# Designing a minibinder against a Flavobacterium PepSY-like protein

How can a helix cover exposed phenylalanine, leucine and isoleucine side chains while also satisfying the amides, backbone groups and lysines around them? That is the problem posed by this site on a beta-lactamase-inhibitor-like PepSY-like domain-containing protein from Flavobacterium. All structures and binding effects here are a computer's presumably reasonable guesses, not measurements.

Target sequence: MRNLILSIAFILGMNVFAQDIKNVTLETIPVEVSFAFQNQFPNSTAEWRSNYQGNDDEQLVFIGTFKINSIQNAVIYDKEGIFQALETSITTSQLPISIQKYMSANYPKNPIRSVSKTINNKTKVIYEVGIIRGTLFYDLVFNGDGDFLQMVEKH

Starting binder, 93 residues: DEEEFAEELEEIFDKAIDVLEEVEENGGVKGMSKEEFIEIIEEILEDYQEAVDKYEEEAEDDEDFEELYKKFIKEKSNYQGRLLILRNLVESQ

Predicted starting complex, target first:
């Protein structure tokens, strides 16, 4: 269960900003990914890492993290440079009001570590709220309508 | 059916290019609210996805169509990142 759930969460593009600091900067990435990033974000430089996503961690993806106007972004490509998702750091006030109310009602005493919005290549929207519960980190995942989907333990 | 698909794609790409060029030239969208601008970008992105969905099965059954479809997916990918960043920048203002 734990491994399959993590793979599904990475398909949704949800975990990049809520992870512990474990940055593995790749020295080389596929040239197709490099060209796609340079074409789409010509004024930005990314730190790169790879991960496996999909059912049973079968799809290799490349994740480029970068900032625009001090806002953290992560773009995800497959190995052929095809855009998969863009995750953008946002504030709690930028969440749909239904999600803000959900957090106030269910997690009023849990510090919020991070908030993000992801739009994938099929225009599906996901919101993630990273919280601290005791000494553990959790990622709460909501769809674009503000419905709670799942909570994923980080680590 | 391939000709119809190609014509739809060209119209969608033309809209995407027009939006990106207008922002580059003017530093924004003159005479348009940020809500109107965001709706235009979201419509373009939805039109891309609708075209992908509409022809996906047909592309699986026809090798020549599959090649055109893969080219479209790559071109869609090239514009999606730029449009999404632009949308998010406008929304954050």

Every replacement is in the binder. Each variant is compared with the parent, the best design so far.

1. Is any binding penalty predicted from p.Gln49Leu/p.Lys76Glu/p.Glu91Arg? Yes, a large one, and no reliable complex emerges. In the parent, Gln49 rests against target Lys122, Lys76 hydrogen-bonds to the backbone of target Asn121, and Glu91 grazes target Lys117. Two charges reverse at once, so the blame cannot be assigned.

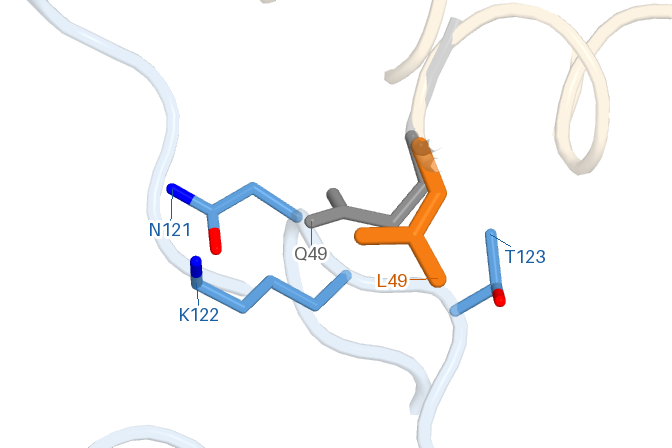
Binder p.Gln49Leu near target Asn121, Lys122 and Thr123, with the old side chain gray, the new one orange and target residues blue. Dashes in these pictures mark polar contacts in a single prediction; some don't hold up in repeat predictions, and the text doesn't count them.

2. Does p.Lys74Ile/p.Gly81Lys/p.Leu89Trp tend to improve or spoil modelled binding? It spoils it badly, leaving the binder's placement uncertain. Lys74 originally lies against target Ile82 and Leu89 against target Ile68, while Gly81 skims target Gln40, Phe41 and Phe83. Added bulk at 81 or 89 may crowd the interface.

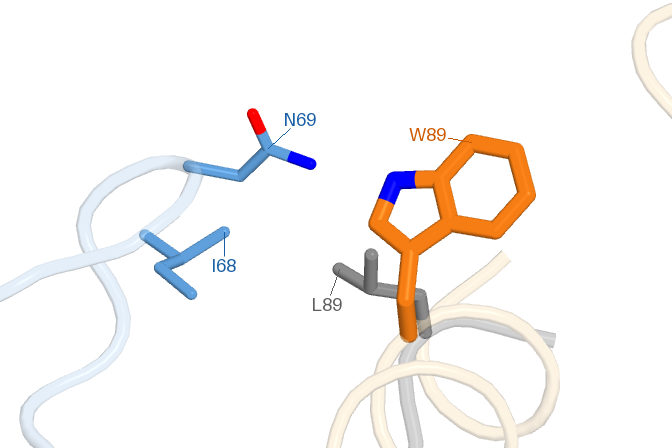
Binder p.Leu89Trp, laid onto the parent's pose, beside target Ile68 and Asn69.

3. Does p.Lys76Glu raise, lower or preserve predicted binding? It lowers it sharply, with no dependable pose. Glutamate cannot donate a hydrogen bond to the backbone of target Asn121 as lysine can. That loss or the reversed charge may be responsible, and this replacement alone could account for variant 1.

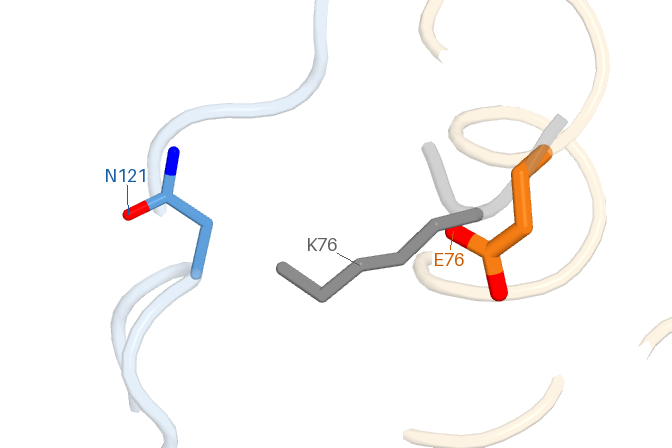
Binder p.Lys76Glu beside target Asn121.

4. What happens to computed binding with p.Ser77Thr? It gets much weaker, and the docking becomes doubtful. Ser77 nestles against target Ile82 and Phe83, hydrogen-bonds to the backbone of the latter, and uses its own backbone to bond to target Gln40. Threonine keeps the hydroxyl, but branching so near the backbone may disturb this geometry.

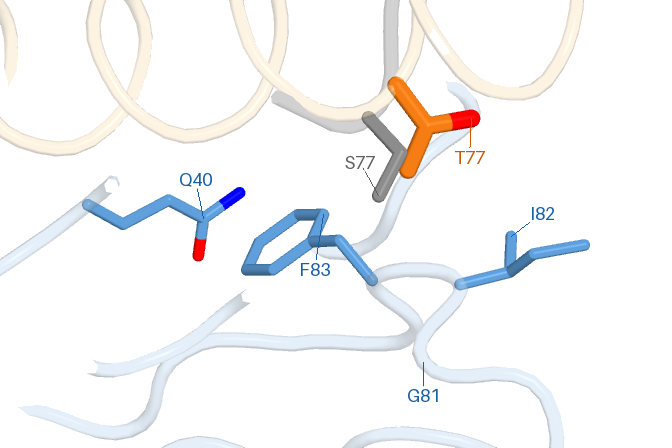
Binder p.Ser77Thr among target Gln40, Gly81, Ile82 and Phe83.

5. Should we expect a penalty from p.Lys76Trp/p.Gly81Ser/p.Ile85Arg? Yes, a heavy one, with no convincing complex. Ile85 normally covers target Phe41, Ile68 and Leu86, an oily patch ill suited to arginine's charge. The lysine that bonds to target Asn121 and the glycine near target Phe41 also go, so that explanation is tentative.

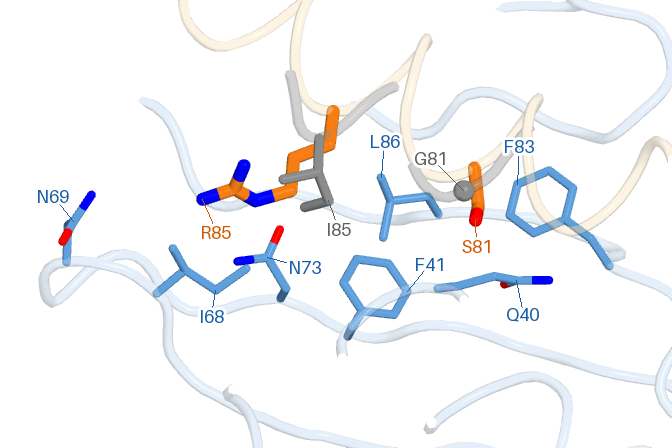
Binder p.Ile85Arg/p.Gly81Ser near target Gln40, Phe41, Ile68, Phe83 and Leu86.

6. Is p.Ile73Arg predicted to improve or spoil binding? It spoils it, and the pose is unresolved. Ile73 only brushes target Ile82, so the contacts do little to explain the loss.

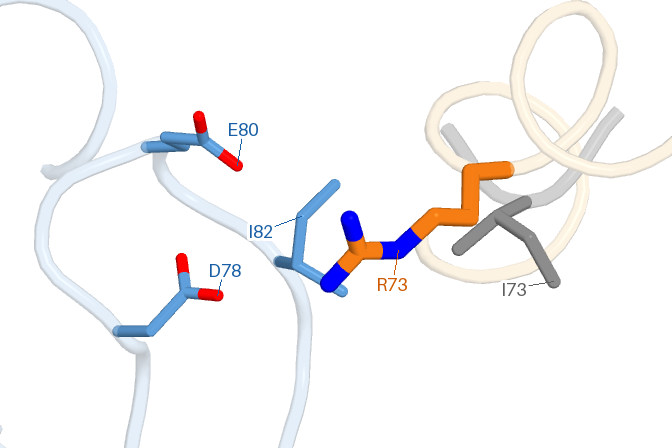
Binder p.Ile73Arg near target Asp78, Glu80 and Ile82.

7. Does p.Leu84Pro raise, lower or preserve expected affinity? It lowers it greatly, and no trustworthy arrangement remains. Leu84 fills the space among target Phe83, Leu86 and Ile119. Proline lacks that reach and may also bend the binder's third helix.

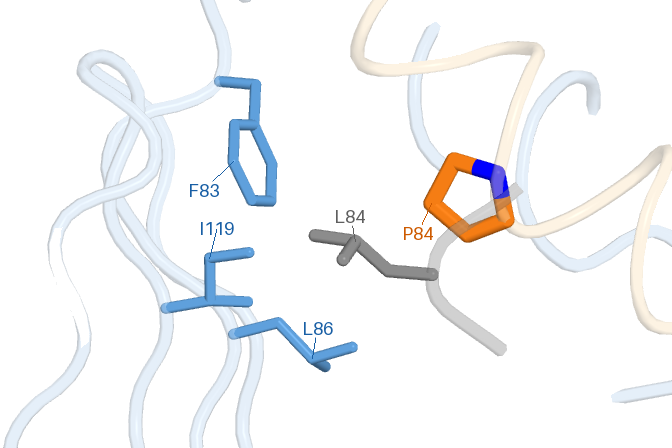
Binder p.Leu84Pro facing target Phe83, Leu86 and Ile119.

8. What happens to predicted binding if we go with p.Leu45Phe/p.Leu84Phe/p.Glu91Asp? It gets weaker, without a secure pose. Leu45 and Glu91 only graze target Thr123 and Lys117, respectively. A rigid ring may fit the hydrophobic surroundings of Leu84 poorly, although its effect is not isolated.

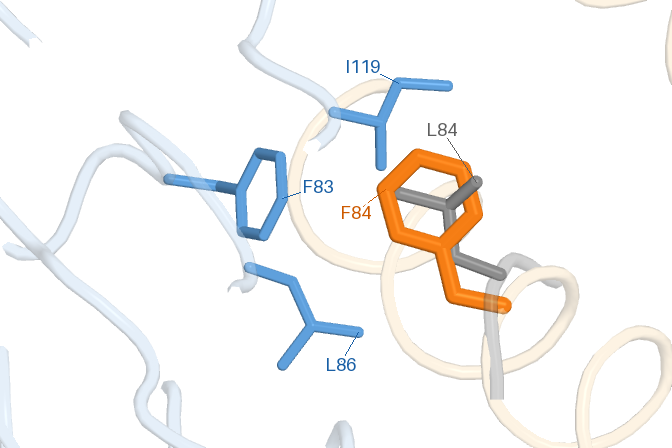
Binder p.Leu84Phe facing target Phe83, Leu86 and Ile119.

9. Is there any computed penalty from p.Arg82Asn? Yes, a severe one, and the binder finds no clear seat. The long side chain of Arg82 lies along target Gln40. Asparagine may be too short to do so, and it is also less favorable in a helix.

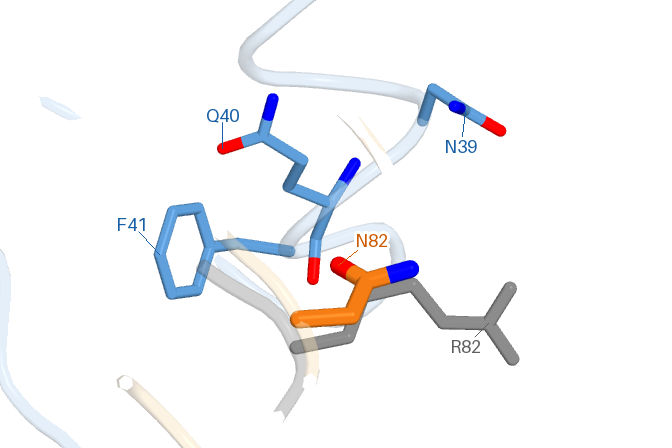
Binder p.Arg82Asn, laid onto the parent's pose, near target Asn39, Gln40 and Phe41.

10. Does p.Gln80Asn/p.Ile85Gly tend to improve or spoil predicted binding? It spoils it greatly, leaving the complex in doubt. Gln80 contacts target Phe83 and Asn121 and hydrogen-bonds to the latter's backbone. Shortening it may break that bond, while glycine at 85 offers no side chain to cover target Phe41, Ile68 and Leu86.

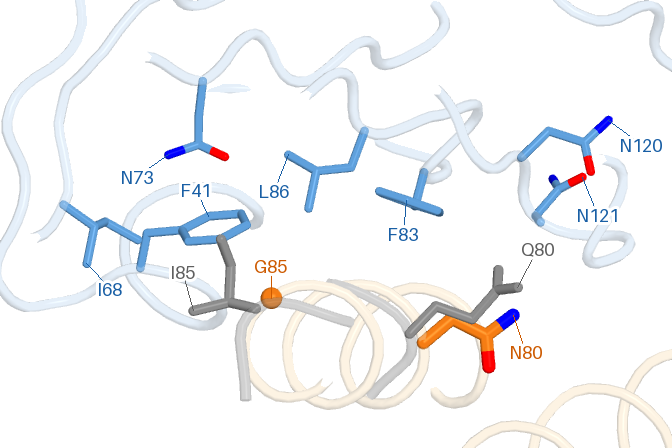
Binder p.Ile85Gly/p.Gln80Asn near target Phe41, Ile68, Phe83, Leu86 and Asn121.

11. Does p.Gln49Lys/p.Gly81Asn/p.Arg87Asp raise, lower or preserve modelled binding? It lowers it steeply, with no credible docking. Replacing Arg87 with aspartate removes a like charge near target Lys117. Any benefit may be outweighed by the new lysine beside target Lys122 or the polar amide beside target Phe41 and Phe83.

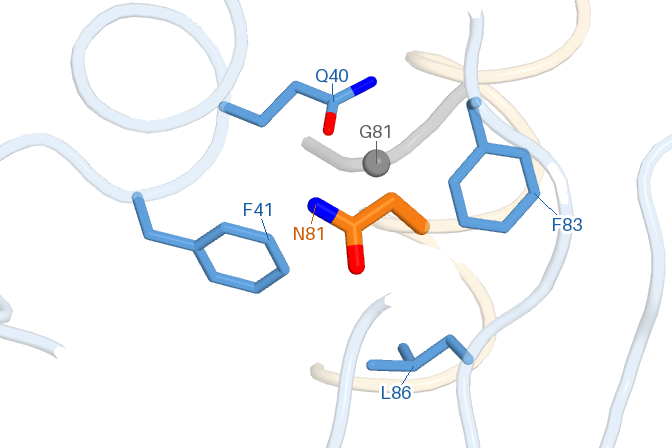
Binder p.Gly81Asn near target Gln40, Phe41, Phe83 and Leu86.

12. What is expected of binding with p.Ile73Phe/p.Glu91Gln? It gets far weaker, and the pose is unreliable. Ile73 and Glu91 make only glancing contact with target Ile82 and Lys117, respectively, which leaves so large a drop unexplained.

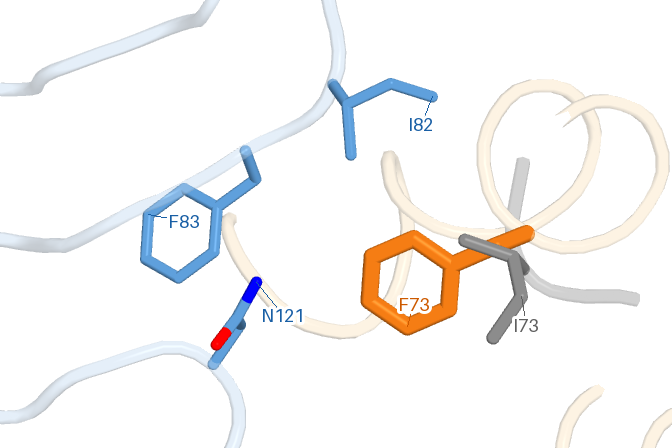
Binder p.Ile73Phe near target Ile82, Phe83 and Asn121.

13. Is any penalty predicted from p.Ile73Leu/p.Arg82Tyr? Yes, a large one, with no settled complex. Tyrosine may not follow target Gln40 as flexible arginine does, but the change beside target Ile82 could also contribute.

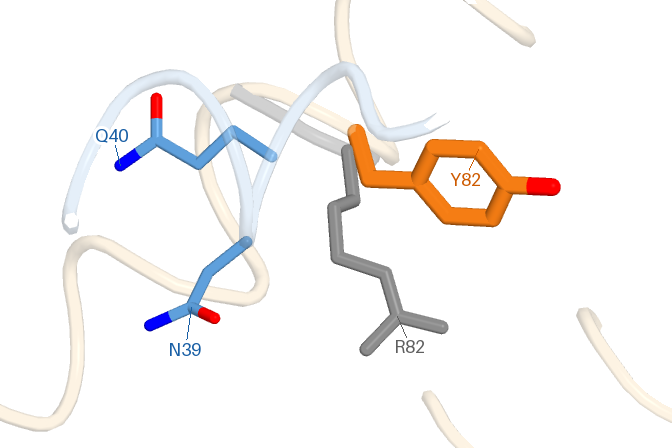
Binder p.Arg82Tyr beside target Asn39 and Gln40.

14. Does p.Val52Thr/p.Ile85Val tend to improve or spoil computed binding? It improves it greatly, and this variant becomes the parent. Position 52 has no lasting target contact before or after. Val85 keeps target Phe41 and Leu86 but releases Ile68, and binder Ser77 stops packing against target Phe83. A smaller hydrophobic group may let the helix settle better, but these contacts do not explain the gain, and neither replacement is tested alone.

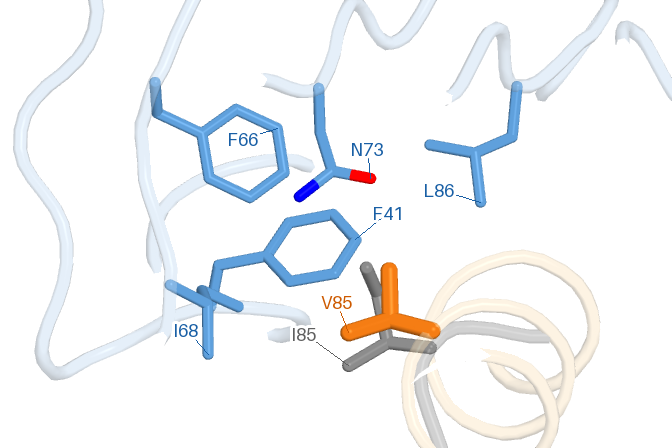
Binder p.Ile85Val among target Phe41, Phe66, Ile68, Asn73 and Leu86.

15. Does p.Gly81Pro raise, lower or preserve predicted binding? It raises it, and the proline is carried forward. Where glycine only skims target Phe41 and Phe83, proline sits against both and against target Gln40. Its compact, nonpolar ring apparently fills a gap, despite proline's usual cost in a helix. The lysine, serine and asparagine tried here are all polar, although each came with other replacements.

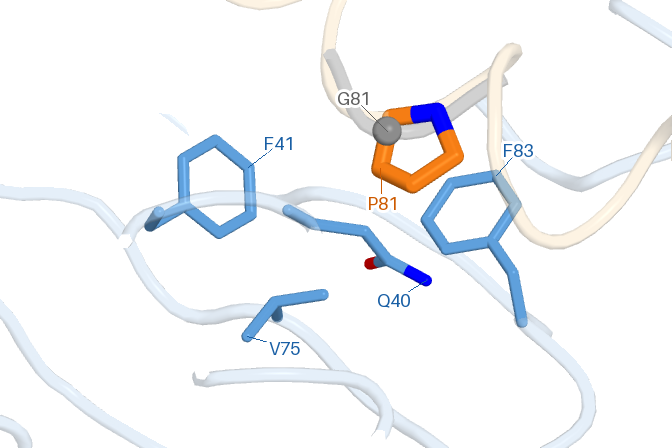
Binder p.Gly81Pro among target Gln40, Phe41, Val75 and Phe83.

16. What happens to modelled binding with p.Ser77Trp/p.Gln80Thr? It gets weaker, so the parent stays. Trp77 still contacts target Ile82 and Thr80 still contacts target Phe83. However, the hydrogen bonds from position 77 to target Gln40 and Phe83 disappear, as do those from binder positions 76 and 80 to target Asn121. Nonpolar contact alone seems a poor substitute for this network.

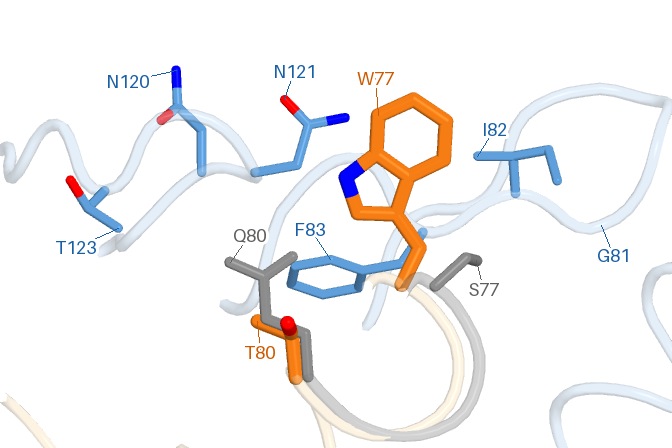
Binder p.Ser77Trp/p.Gln80Thr near target Ile82, Phe83 and Asn121.

17. Is any binding penalty expected from p.Gln49Val/p.Glu56Lys/p.Ser92Ala? None; the prediction is a bonus, and all three are kept. Val49 lies against target Lys122 as glutamine did. Position 56 gives up its salt bridge to that lysine, and binder Asp53 takes it over. Ala92 brushes target Gln94 as well as Ile71. Binder Lys76 loses its bond to target Asn121, suggesting that this bond is dispensable here. No single replacement can be credited.

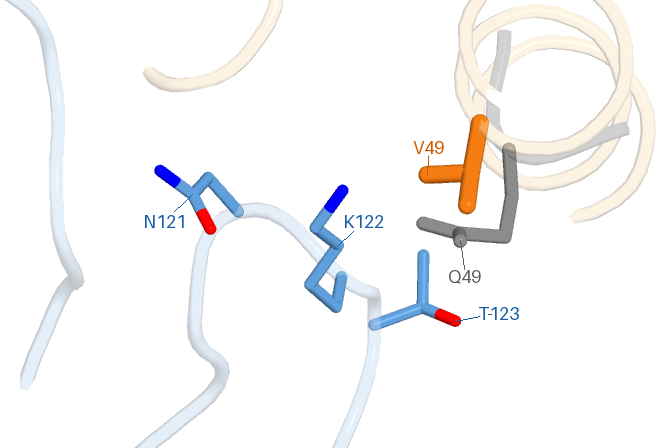
Binder p.Gln49Val near target Asn121, Lys122 and Thr123.

Variant 17 is the best design overall, carrying p.Gln49Val/p.Val52Thr/p.Glu56Lys/p.Gly81Pro/p.Ile85Val/p.Ser92Ala. It is predicted to bind far better than the starting binder, and its interface is modelled with confidence.

Final sequence: DEEEFAEELEEIFDKAIDVLEEVEENGGVKGMSKEEFIEIIEEILEDYVEATDKYKEEAEDDEDFEELYKKFIKEKSNYQPRLLVLRNLVEAQ

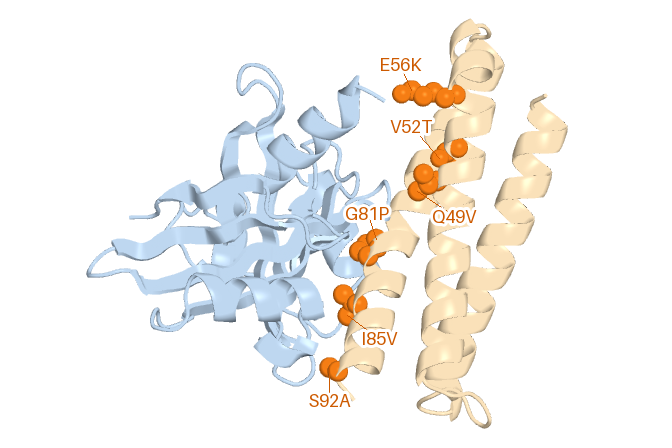
The whole final complex, with the target pale blue, the binder pale orange and side chains that differ from the start as orange spheres.

The predictions favor a binder whose third helix presents small to medium nonpolar side chains. Pro81 fits against target Gln40, Phe41 and Phe83, Leu84 against target Phe83, Leu86 and Ile119, Val85 against target Phe41 and Leu86, and Leu89 against target Ile68 and Asn69.

Around this core, they favor polar groups with the appropriate reach. Binder Ser77 and Gln80 bond to the backbone of target Phe83 and Asn121, respectively, binder Asn88 bonds to target Thr88, and binder Arg82 lies along target Gln40. From the second helix, Val49 and acidic Asp53 together engage target Lys122. Binder Arg87 remains near the like charge of target Lys117, with no demonstrated remedy.

The single replacements argue against arginine at binder position 73, glutamate at 76, threonine at 77, asparagine at 82 and proline at 84. Less certainly, the combined variants advise avoiding polar groups at 81, arginine or glycine at 85, a shorter side chain at 80, and aromatic bulk at 77, 82, 84 or 89.